Engineer: The surface this nanobody covers is mostly helical, with a few loop residues, and belongs to a HIT domain from Succinivibrionaceae.

The target is: MSDCMYCEENDKLKSLMIKICDLSFSTLYLFKDQNHKGRCIVACKKHVNEIFELSDEERNMFFADVAKVAKAQKELFGANKINYGIFGDKMPHFHVHMVPKYEGALQWGGFFNDAGITPKHLSDEEYAALMDKIKAAVL

The starting binder is: EVQLVESGGGLVQPGRSLTLSCAASGSIANVPFLGWYRQAPGKQRELVAAIVDTHKVYADSVKGRFTISRDNAKNSIYLQMNSLRPEDTALYYCARDVPNSWYRLYWGQGTQVTVSS

This is the structural model for those sequences.
């Protein structure tokens, strides 16, 4: 929609994340705040507000993409678990936060959230290298 | 700091084979990402092949023709390139994970492969 950062790929989106590649029914982004190492966003190619607005085939394609990203995160970063966050109170375009979690590290055993945490941003070169690895791993 | 040195590039005729080598100055054992990339003039760097954890991945353009492998005892990564085509002409780089730094890669300086009739 006209105010949707995912549909427009606008400056608001670019302030939060960097596009890695297109997948089968989604776009894969690297989240700029890397407090959770390897955190990504999988955004649905189709602007829907809720998962029930997708056909069964569309939904299956989308979650196959989610599974592919989760496997890449596990293999590349050694995550103990992946947390999957589907929200959208203020950004209804269907998207999934893909949050690798590590035993003994930030927010293990609890909900991931940004409250009271200073963003961990990387250099452009560091973002590029991280994206290169993720793009390879999701082939 | 790990040094990566590629070798094995050169000028070859279409249909021929080359083996690229990448010698690392440090251990490549237990490294979750090892890769070969290439960059042709005026194009973006692209993945050719990688070993991700325990499995190998290939770009569609090289599947069935190229094989990535590793020799942990020699700290070396290889790219066997068969049935070379003019579109394989590029500068080939190896890459590996940086220890204790999930957001970085070590890169070699590259070895040129030129395929022309």
């Amino acid at each position: 929609m006209s105010d949707c950062m995912y549909c427009e790929e606008n400056d608001k989106l670019k302030s939060l994340m960097i596009k890695i590649c297109d997948l089968s029914f989604s776009t894969l982004y690297l989240f700029k705040d890397q407090n959770h190492k390897g955190r990504c966003i999988v955004a649905c190619k189709k602007h829907v507000n809720e998962i029930f607005e997708l056909s069964d085939e569309e939904r299956n394609m989308f979650f196959a993409d989610v599974a592919k990203v989760a496997k890449a995160q596990k293999e590349l970063f050694g995550a103990n678990k992946i947390n999957y966050g589907i929200f959208g109170d203020k950004m209804p375009h269907f998207h999934v936060h893909m949050v690798p979690k590590y035993e003994g590290a930030l927010q293990w055993g609890g909900f991931f959230n940004d409250a009271g945490i200073t963003p961990k941003h990387l250099s452009d070169e560091e973002y590029a290298a991280l994206m290169d690895k993720i793009k390879a791993a999701v082939l | 700091e790990v040094q990566l040195v590629e070798s094995g590039g050169g000028l070859v005729q279409p249909g021929r084979s080359l083996t690229l080598s990448c010698a690392a100055s440090g251990s490549i054992a237990n490294v979750p990402f090892l890769g070969w990339y290439r960059q042709a003039p005026g194009k973006q760097r692209e993945l050719v092949a990688a070993i991700v954890d325990t499995h190998k991945v290939y770009a569609d353009s090289v599947k069935g023709r190229f094989t990535i492998s590793r020799d942990n005892a020699k700290n070396s990564i290889y790219l066997q390139m068969n049935s070379l085509r003019p579109e394989d002409t590029a500068l080939y780089y190896c890459a590996r994970d940086v220890p204790n730094s999930w957001y970085r890669l070590y890169w070699g300086q590259g070895t040129q492969v030129t395929v022309s009739s």

What does that surface offer?

Analyst: On the target, Lys133 lies in a helical stretch with acidic Glu126 and Asp132 and nonpolar Ala129, Leu130 and Ala136. Another helix contributes Glu75, Leu76 and Phe77. Numbering runs sequentially along each chain, without an antibody scheme. Every complex here is modelled, and every outcome is a prediction rather than a measurement.

Engineer: The first candidate swaps Tyr103Phe in the binder's CDR3, where tyrosine lies against the target's Leu122, Glu126 and Leu130. What happens?

Analyst: The swap is predicted to be harmless. Phenylalanine meets the same residues, so the hydroxyl appears dispensable. A tie leaves the best design so far unchanged.

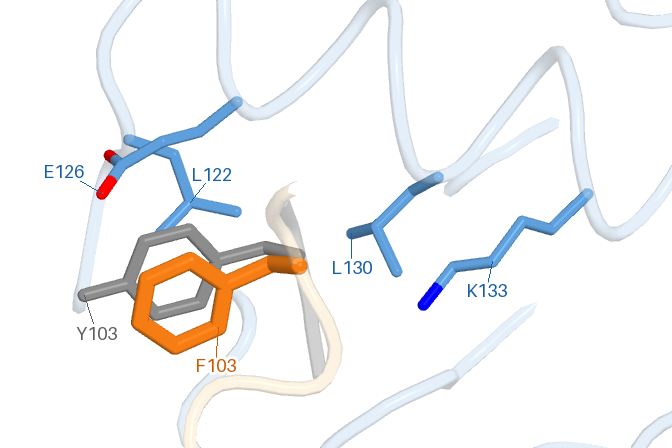
Tyr103Phe is shown with the old side chain gray, the new one orange, and target Leu122, Glu126, Leu130 and Lys133 blue. Each close-up shows one of several predicted models, with close polar atoms joined by dashes; the text follows the consensus of the predictions, so the two can differ.

Engineer: What about Leu105Tyr? That CDR3 leucine rests on the target's Ala129 and Lys133.

Analyst: It ranks far worse and is dropped. The tyrosine cannot be placed reliably, so contacts offer no explanation, though its ring may be too bulky this close to the helix.

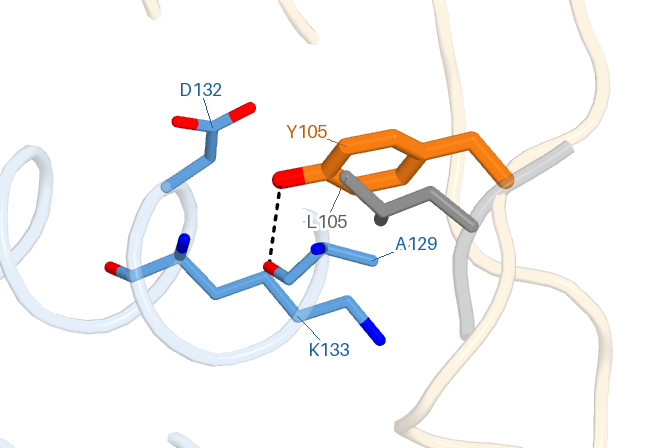
Leu105Tyr appears beside target Ala129, Asp132 and Lys133.

Engineer: In CDR2, Asp53 touches the target's Glu75. How does Asp53Arg fare?

Analyst: Computed binding goes up, making this the best design so far. Arginine lies against Glu75 and hydrogen-bonds to its backbone. Replacing a negative charge with a positive one beside a glutamate probably turns repulsion into attraction.

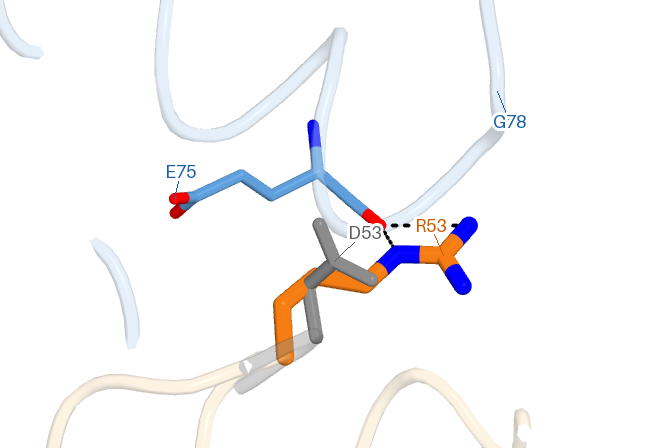
Asp53Arg is drawn with target Glu75 and Gly78.

Engineer: Next is Trp102Pro in CDR3. Tryptophan contacts the target's Gln34, Lys37, Phe77, Leu122 and Leu130, and its backbone hydrogen-bonds to Lys133.

Analyst: This is predicted to be helpful and is carried forward with Arg53. Proline keeps the backbone bond and touches target Lys37, while binder Tyr103 gains contact with target Lys37 and Lys120. The smaller residue may give its neighbor room to settle.

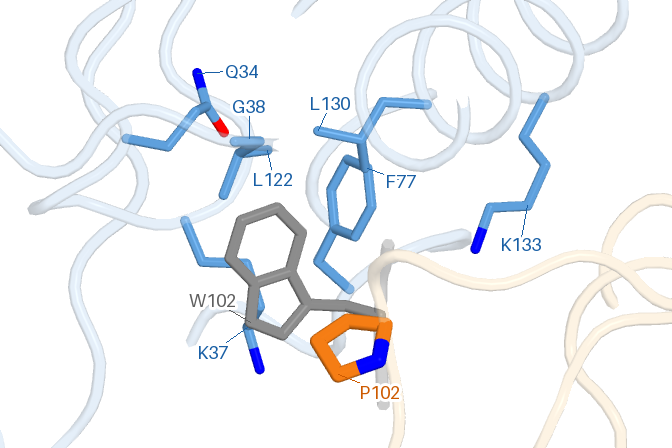
Trp102Pro sits among target Gln34, Lys37, Phe77, Leu122, Leu130 and Lys133.

Engineer: So binder Tyr103 now reaches the target's Lys37, Lys120, Leu122, Glu126 and Leu130. What does Tyr103Asn do?

Analyst: It ranks worse, so tyrosine stays. Asparagine hydrogen-bonds to Glu126 but reaches neither lysine. Contacts also shift elsewhere, and binder Arg45 loses its salt bridge to target Asp132. The shorter reach may matter, but the cause is uncertain.

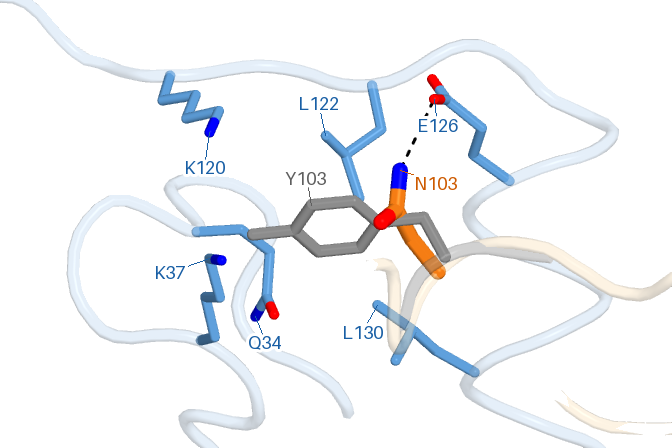
Tyr103Asn is shown with target Lys37, Lys120, Leu122, Glu126 and Leu130.

Engineer: And Arg53Gly, where arginine bonds to the backbone of target Glu75?

Analyst: Computed binding goes down, and arginine is retained. Glycine makes no lasting contact with the target, presumably because it has neither the length nor the charge to engage Glu75.

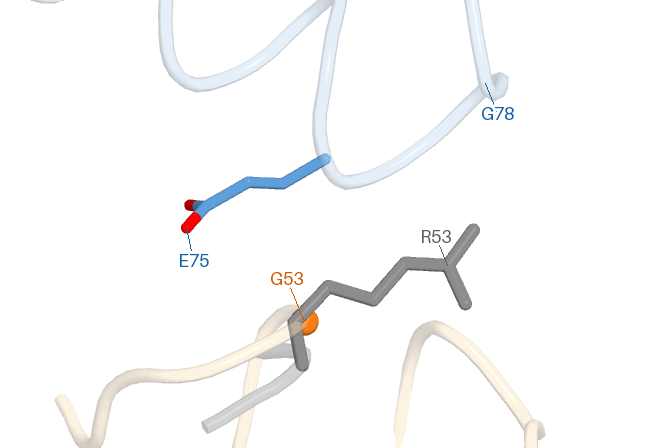
Arg53Gly appears near target Glu75 and Gly78.

Engineer: Also in CDR2, Val57 touches the target's Leu139. What comes of Val57Ser?

Analyst: The candidate ranks better and becomes the best design so far. Serine sits against target Ala136, as binder Val52 now does. In the framework, Tyr37 gains a hydrogen bond to target Asp132 and Leu47 gains contact with it, while Arg45 loses its salt bridge. Binder Phe33 leaves target Leu76 and Ala136. A smaller side chain may let the binder reseat, but similar shifts accompany Tyr103Asn, so they alone do not explain the gain.

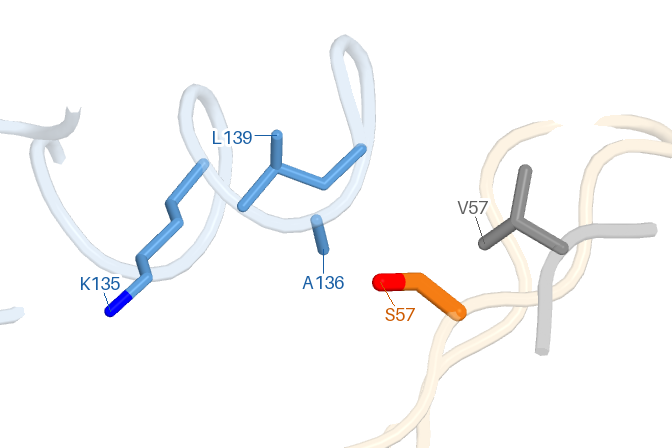
Val57Ser is drawn beside target Lys135, Ala136 and Leu139.

Engineer: Asp97 in CDR3 forms a salt bridge with target Lys133. How does Asp97Pro rank?

Analyst: Worse, so aspartate stays. Proline only grazes Lys133, and the backbone of binder Arg104 loses a hydrogen bond to that lysine. Losing the charge pair is a likely part of the cost.

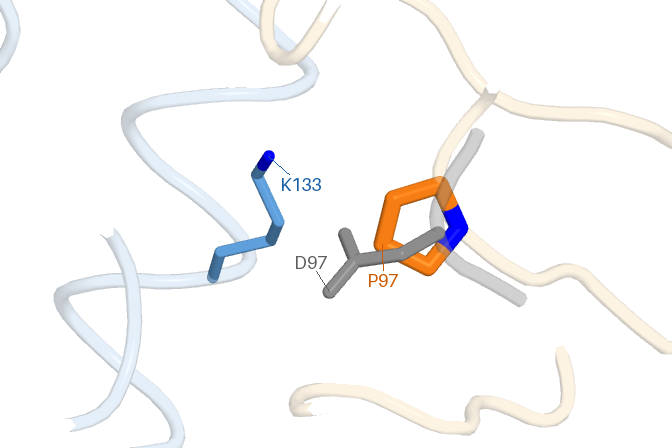
Asp97Pro is shown with target Lys133.

Engineer: What about Leu105Asn, replacing the leucine against target Ala129 and Lys133?

Analyst: Computed binding holds about level, and leucine remains. Asparagine hydrogen-bonds to Lys133, perhaps making up for the lost nonpolar contact. Taken with the tyrosine result, this suggests that size matters more here than polarity.

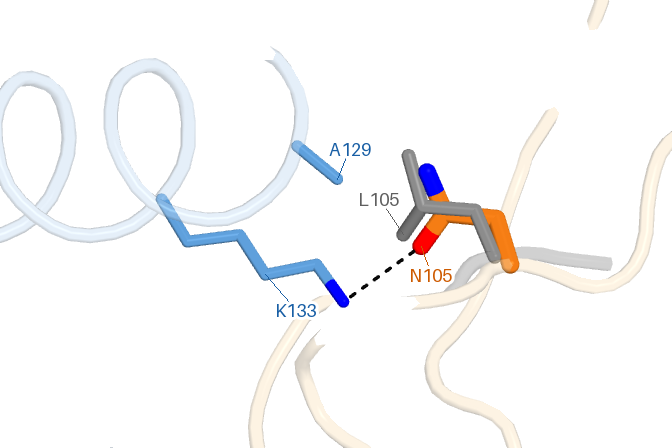
Leu105Asn appears with target Ala129 and Lys133.

Engineer: Over in CDR1, Pro32 touches the target's Leu76. What does Pro32Lys change?

Analyst: The ranking hardly moves, so proline stays. Lysine touches Leu76 too, and its charge seems to add nothing beside that nonpolar residue.

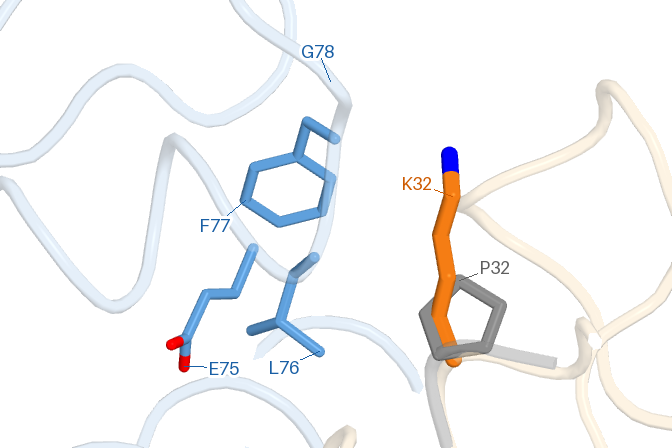
Pro32Lys is drawn near target Glu75, Leu76 and Phe77.

Engineer: Tyr103Phe returns on the best design so far, where tyrosine spans target Lys37, Lys120, Leu122, Glu126 and Leu130. How does it fare here?

Analyst: Again it is predicted to be harmless, and is not adopted. Phenylalanine keeps those contacts and adds target Gln34, so the ring seems sufficient to cover this patch.

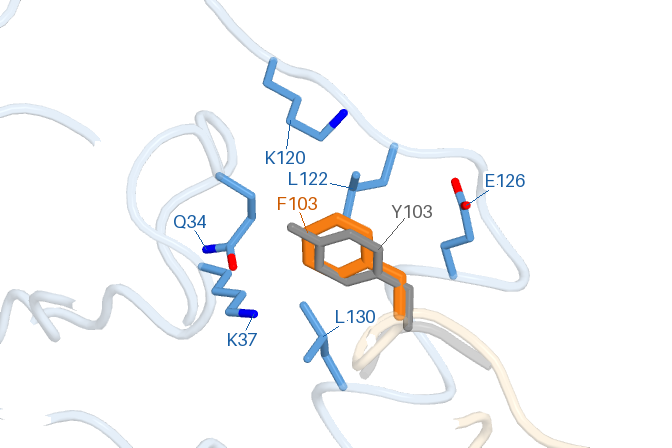
Tyr103Phe sits among target Gln34, Lys37, Lys120, Leu122, Glu126 and Leu130.

Engineer: And Tyr103Asn, starting from those same contacts, now that the binder carries Ser57?

Analyst: This time it ranks about the same, leaving tyrosine in place. Asparagine hydrogen-bonds to target Glu126 and touches Leu130. It makes that bond in the earlier candidate too, so the cost of losing the ring seems to depend on the rest of the binder.

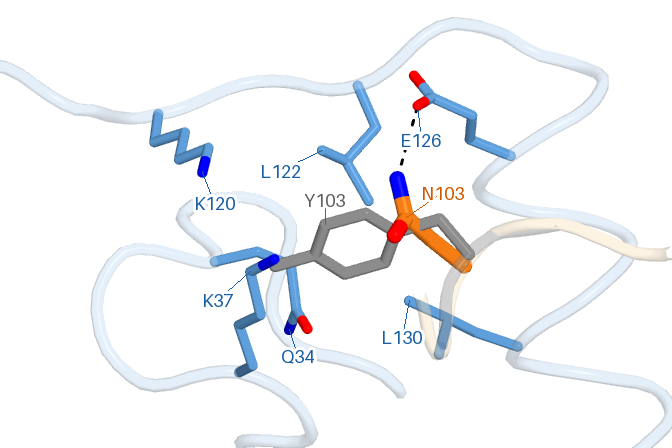
Tyr103Asn appears with target Lys37, Lys120, Leu122, Glu126 and Leu130.

Engineer: Binder Pro102 now touches target Phe77, with its backbone bonded to Lys133. What happens with Pro102Gly?

Analyst: Computed binding is essentially unchanged, and proline is kept. Glycine gives up Phe77 but preserves the backbone bond. Since a flexible residue does as well, proline's advantage over tryptophan probably comes from reduced bulk more than rigidity.

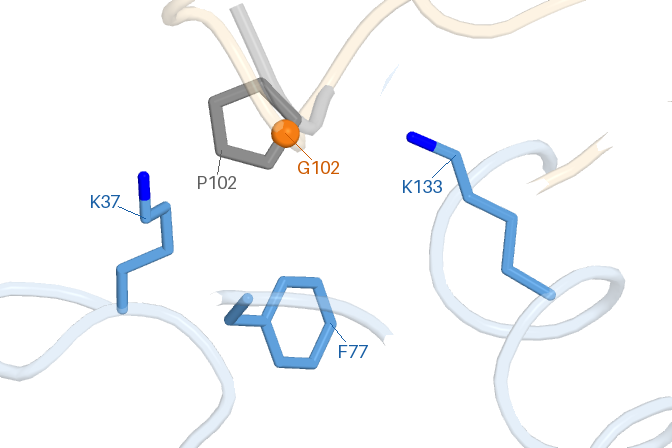
Pro102Gly is shown beside target Lys37, Phe77 and Lys133.

Engineer: How about Asp97Glu, at the salt bridge to target Lys133?

Analyst: That swap is predicted to be harmful and is dropped. Glutamate still forms the bridge, but binder Arg104 and Leu105 lose their contacts with Lys133, and binder Tyr103 leaves target Lys120. The extra methylene may push CDR3 out of position, so charge alone seems insufficient.

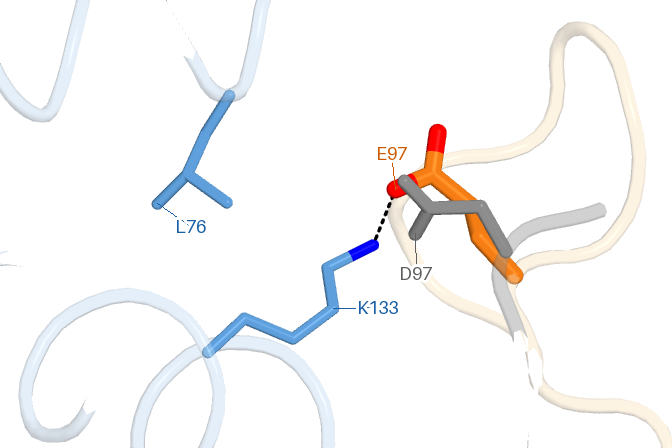
Asp97Glu is drawn with target Leu76 and Lys133.

Engineer: Binder Arg53 lies against target Glu75 and bonds to its backbone. What does Arg53Lys do?

Analyst: It roughly ties, so arginine stays. Lysine touches Glu75 without the hydrogen bond, suggesting that a long, positive side chain matters more than that particular bond.

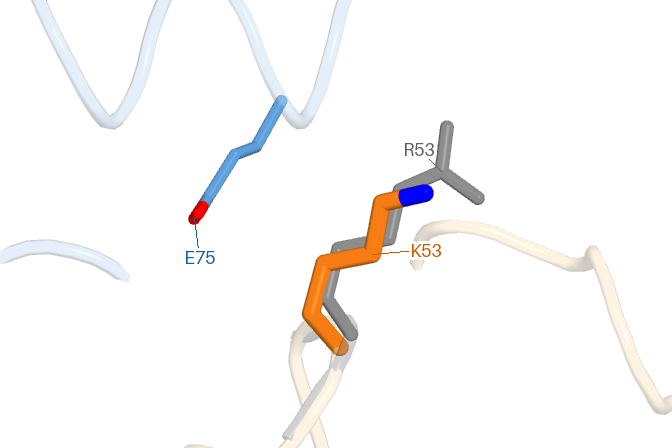
Arg53Lys appears beside target Glu75.

Engineer: And Arg104Lys in CDR3, where the arginine's backbone bonds to target Lys133?

Analyst: It is predicted to be harmless, with no gain to carry forward. Lysine keeps the bond, as is plausible for an interaction made by the main chain.

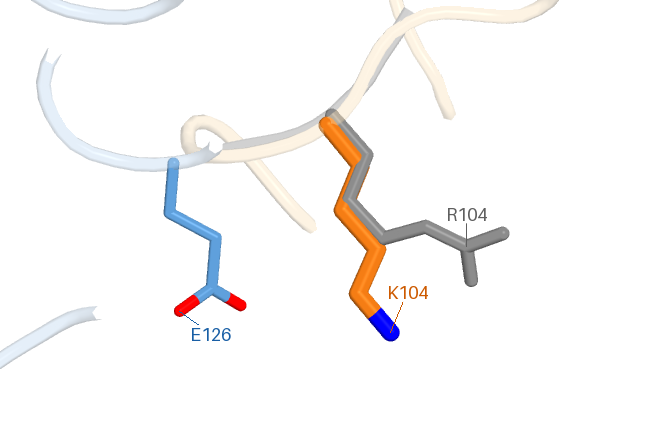
Arg104Lys is shown near target Glu126.

Engineer: What of Pro32Val, at the CDR1 contact with target Leu76?

Analyst: Computed binding stays about where it is, and proline remains. Valine also touches Leu76, a contact that quite different side chains seem able to supply.

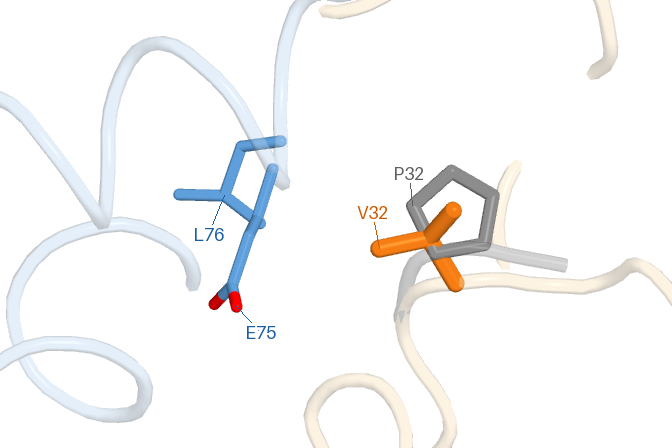
Pro32Val is drawn with target Glu75 and Leu76.

Engineer: Which design is best overall?

Analyst: Asp53Arg+Val57Ser+Trp102Pro, which ranks far better than the start and has a confidently predicted interface.

Its sequence is: EVQLVESGGGLVQPGRSLTLSCAASGSIANVPFLGWYRQAPGKQRELVAAIVRTHKSYADSVKGRFTISRDNAKNSIYLQMNSLRPEDTALYYCARDVPNSPYRLYWGQGTQVTVSS

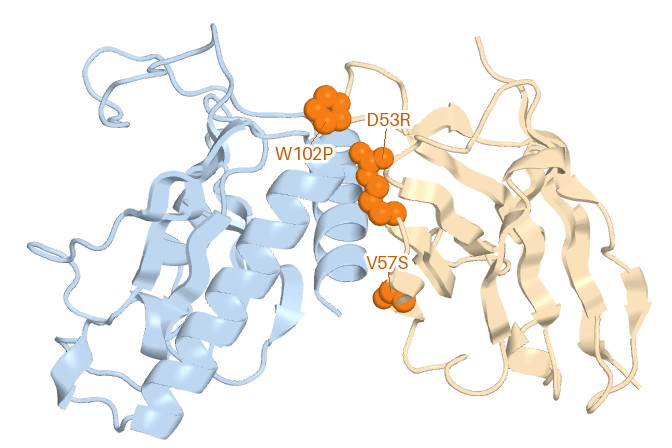
The whole final complex shows the target pale blue and the binder pale orange, with the side chains from Asp53Arg+Val57Ser+Trp102Pro as orange spheres.

Engineer: What does this target want from a binder?

Analyst: The predictions favor surrounding target Lys133 with a salt bridge from binder Asp97, backbone hydrogen bonds from positions 102 and 104, and contact from Phe33 and Leu105. They also favor arginine or lysine at binder position 53, facing target Glu75, a small residue at 102, and serine over valine at 57, beside target Ala136. An aromatic ring at binder position 103 is the most consistent choice for the patch around target Leu122 and Leu130. Binder Tyr37, Leu47, Val52 and His55 complete the interface, though no swap tests them.

The binder's position 32 is tolerant, 104 accepts lysine, and 105 accepts leucine or asparagine. The predictions disfavor tyrosine at 105 most strongly, and also proline or glutamate at 97, aspartate or glycine at 53, and tryptophan at 102.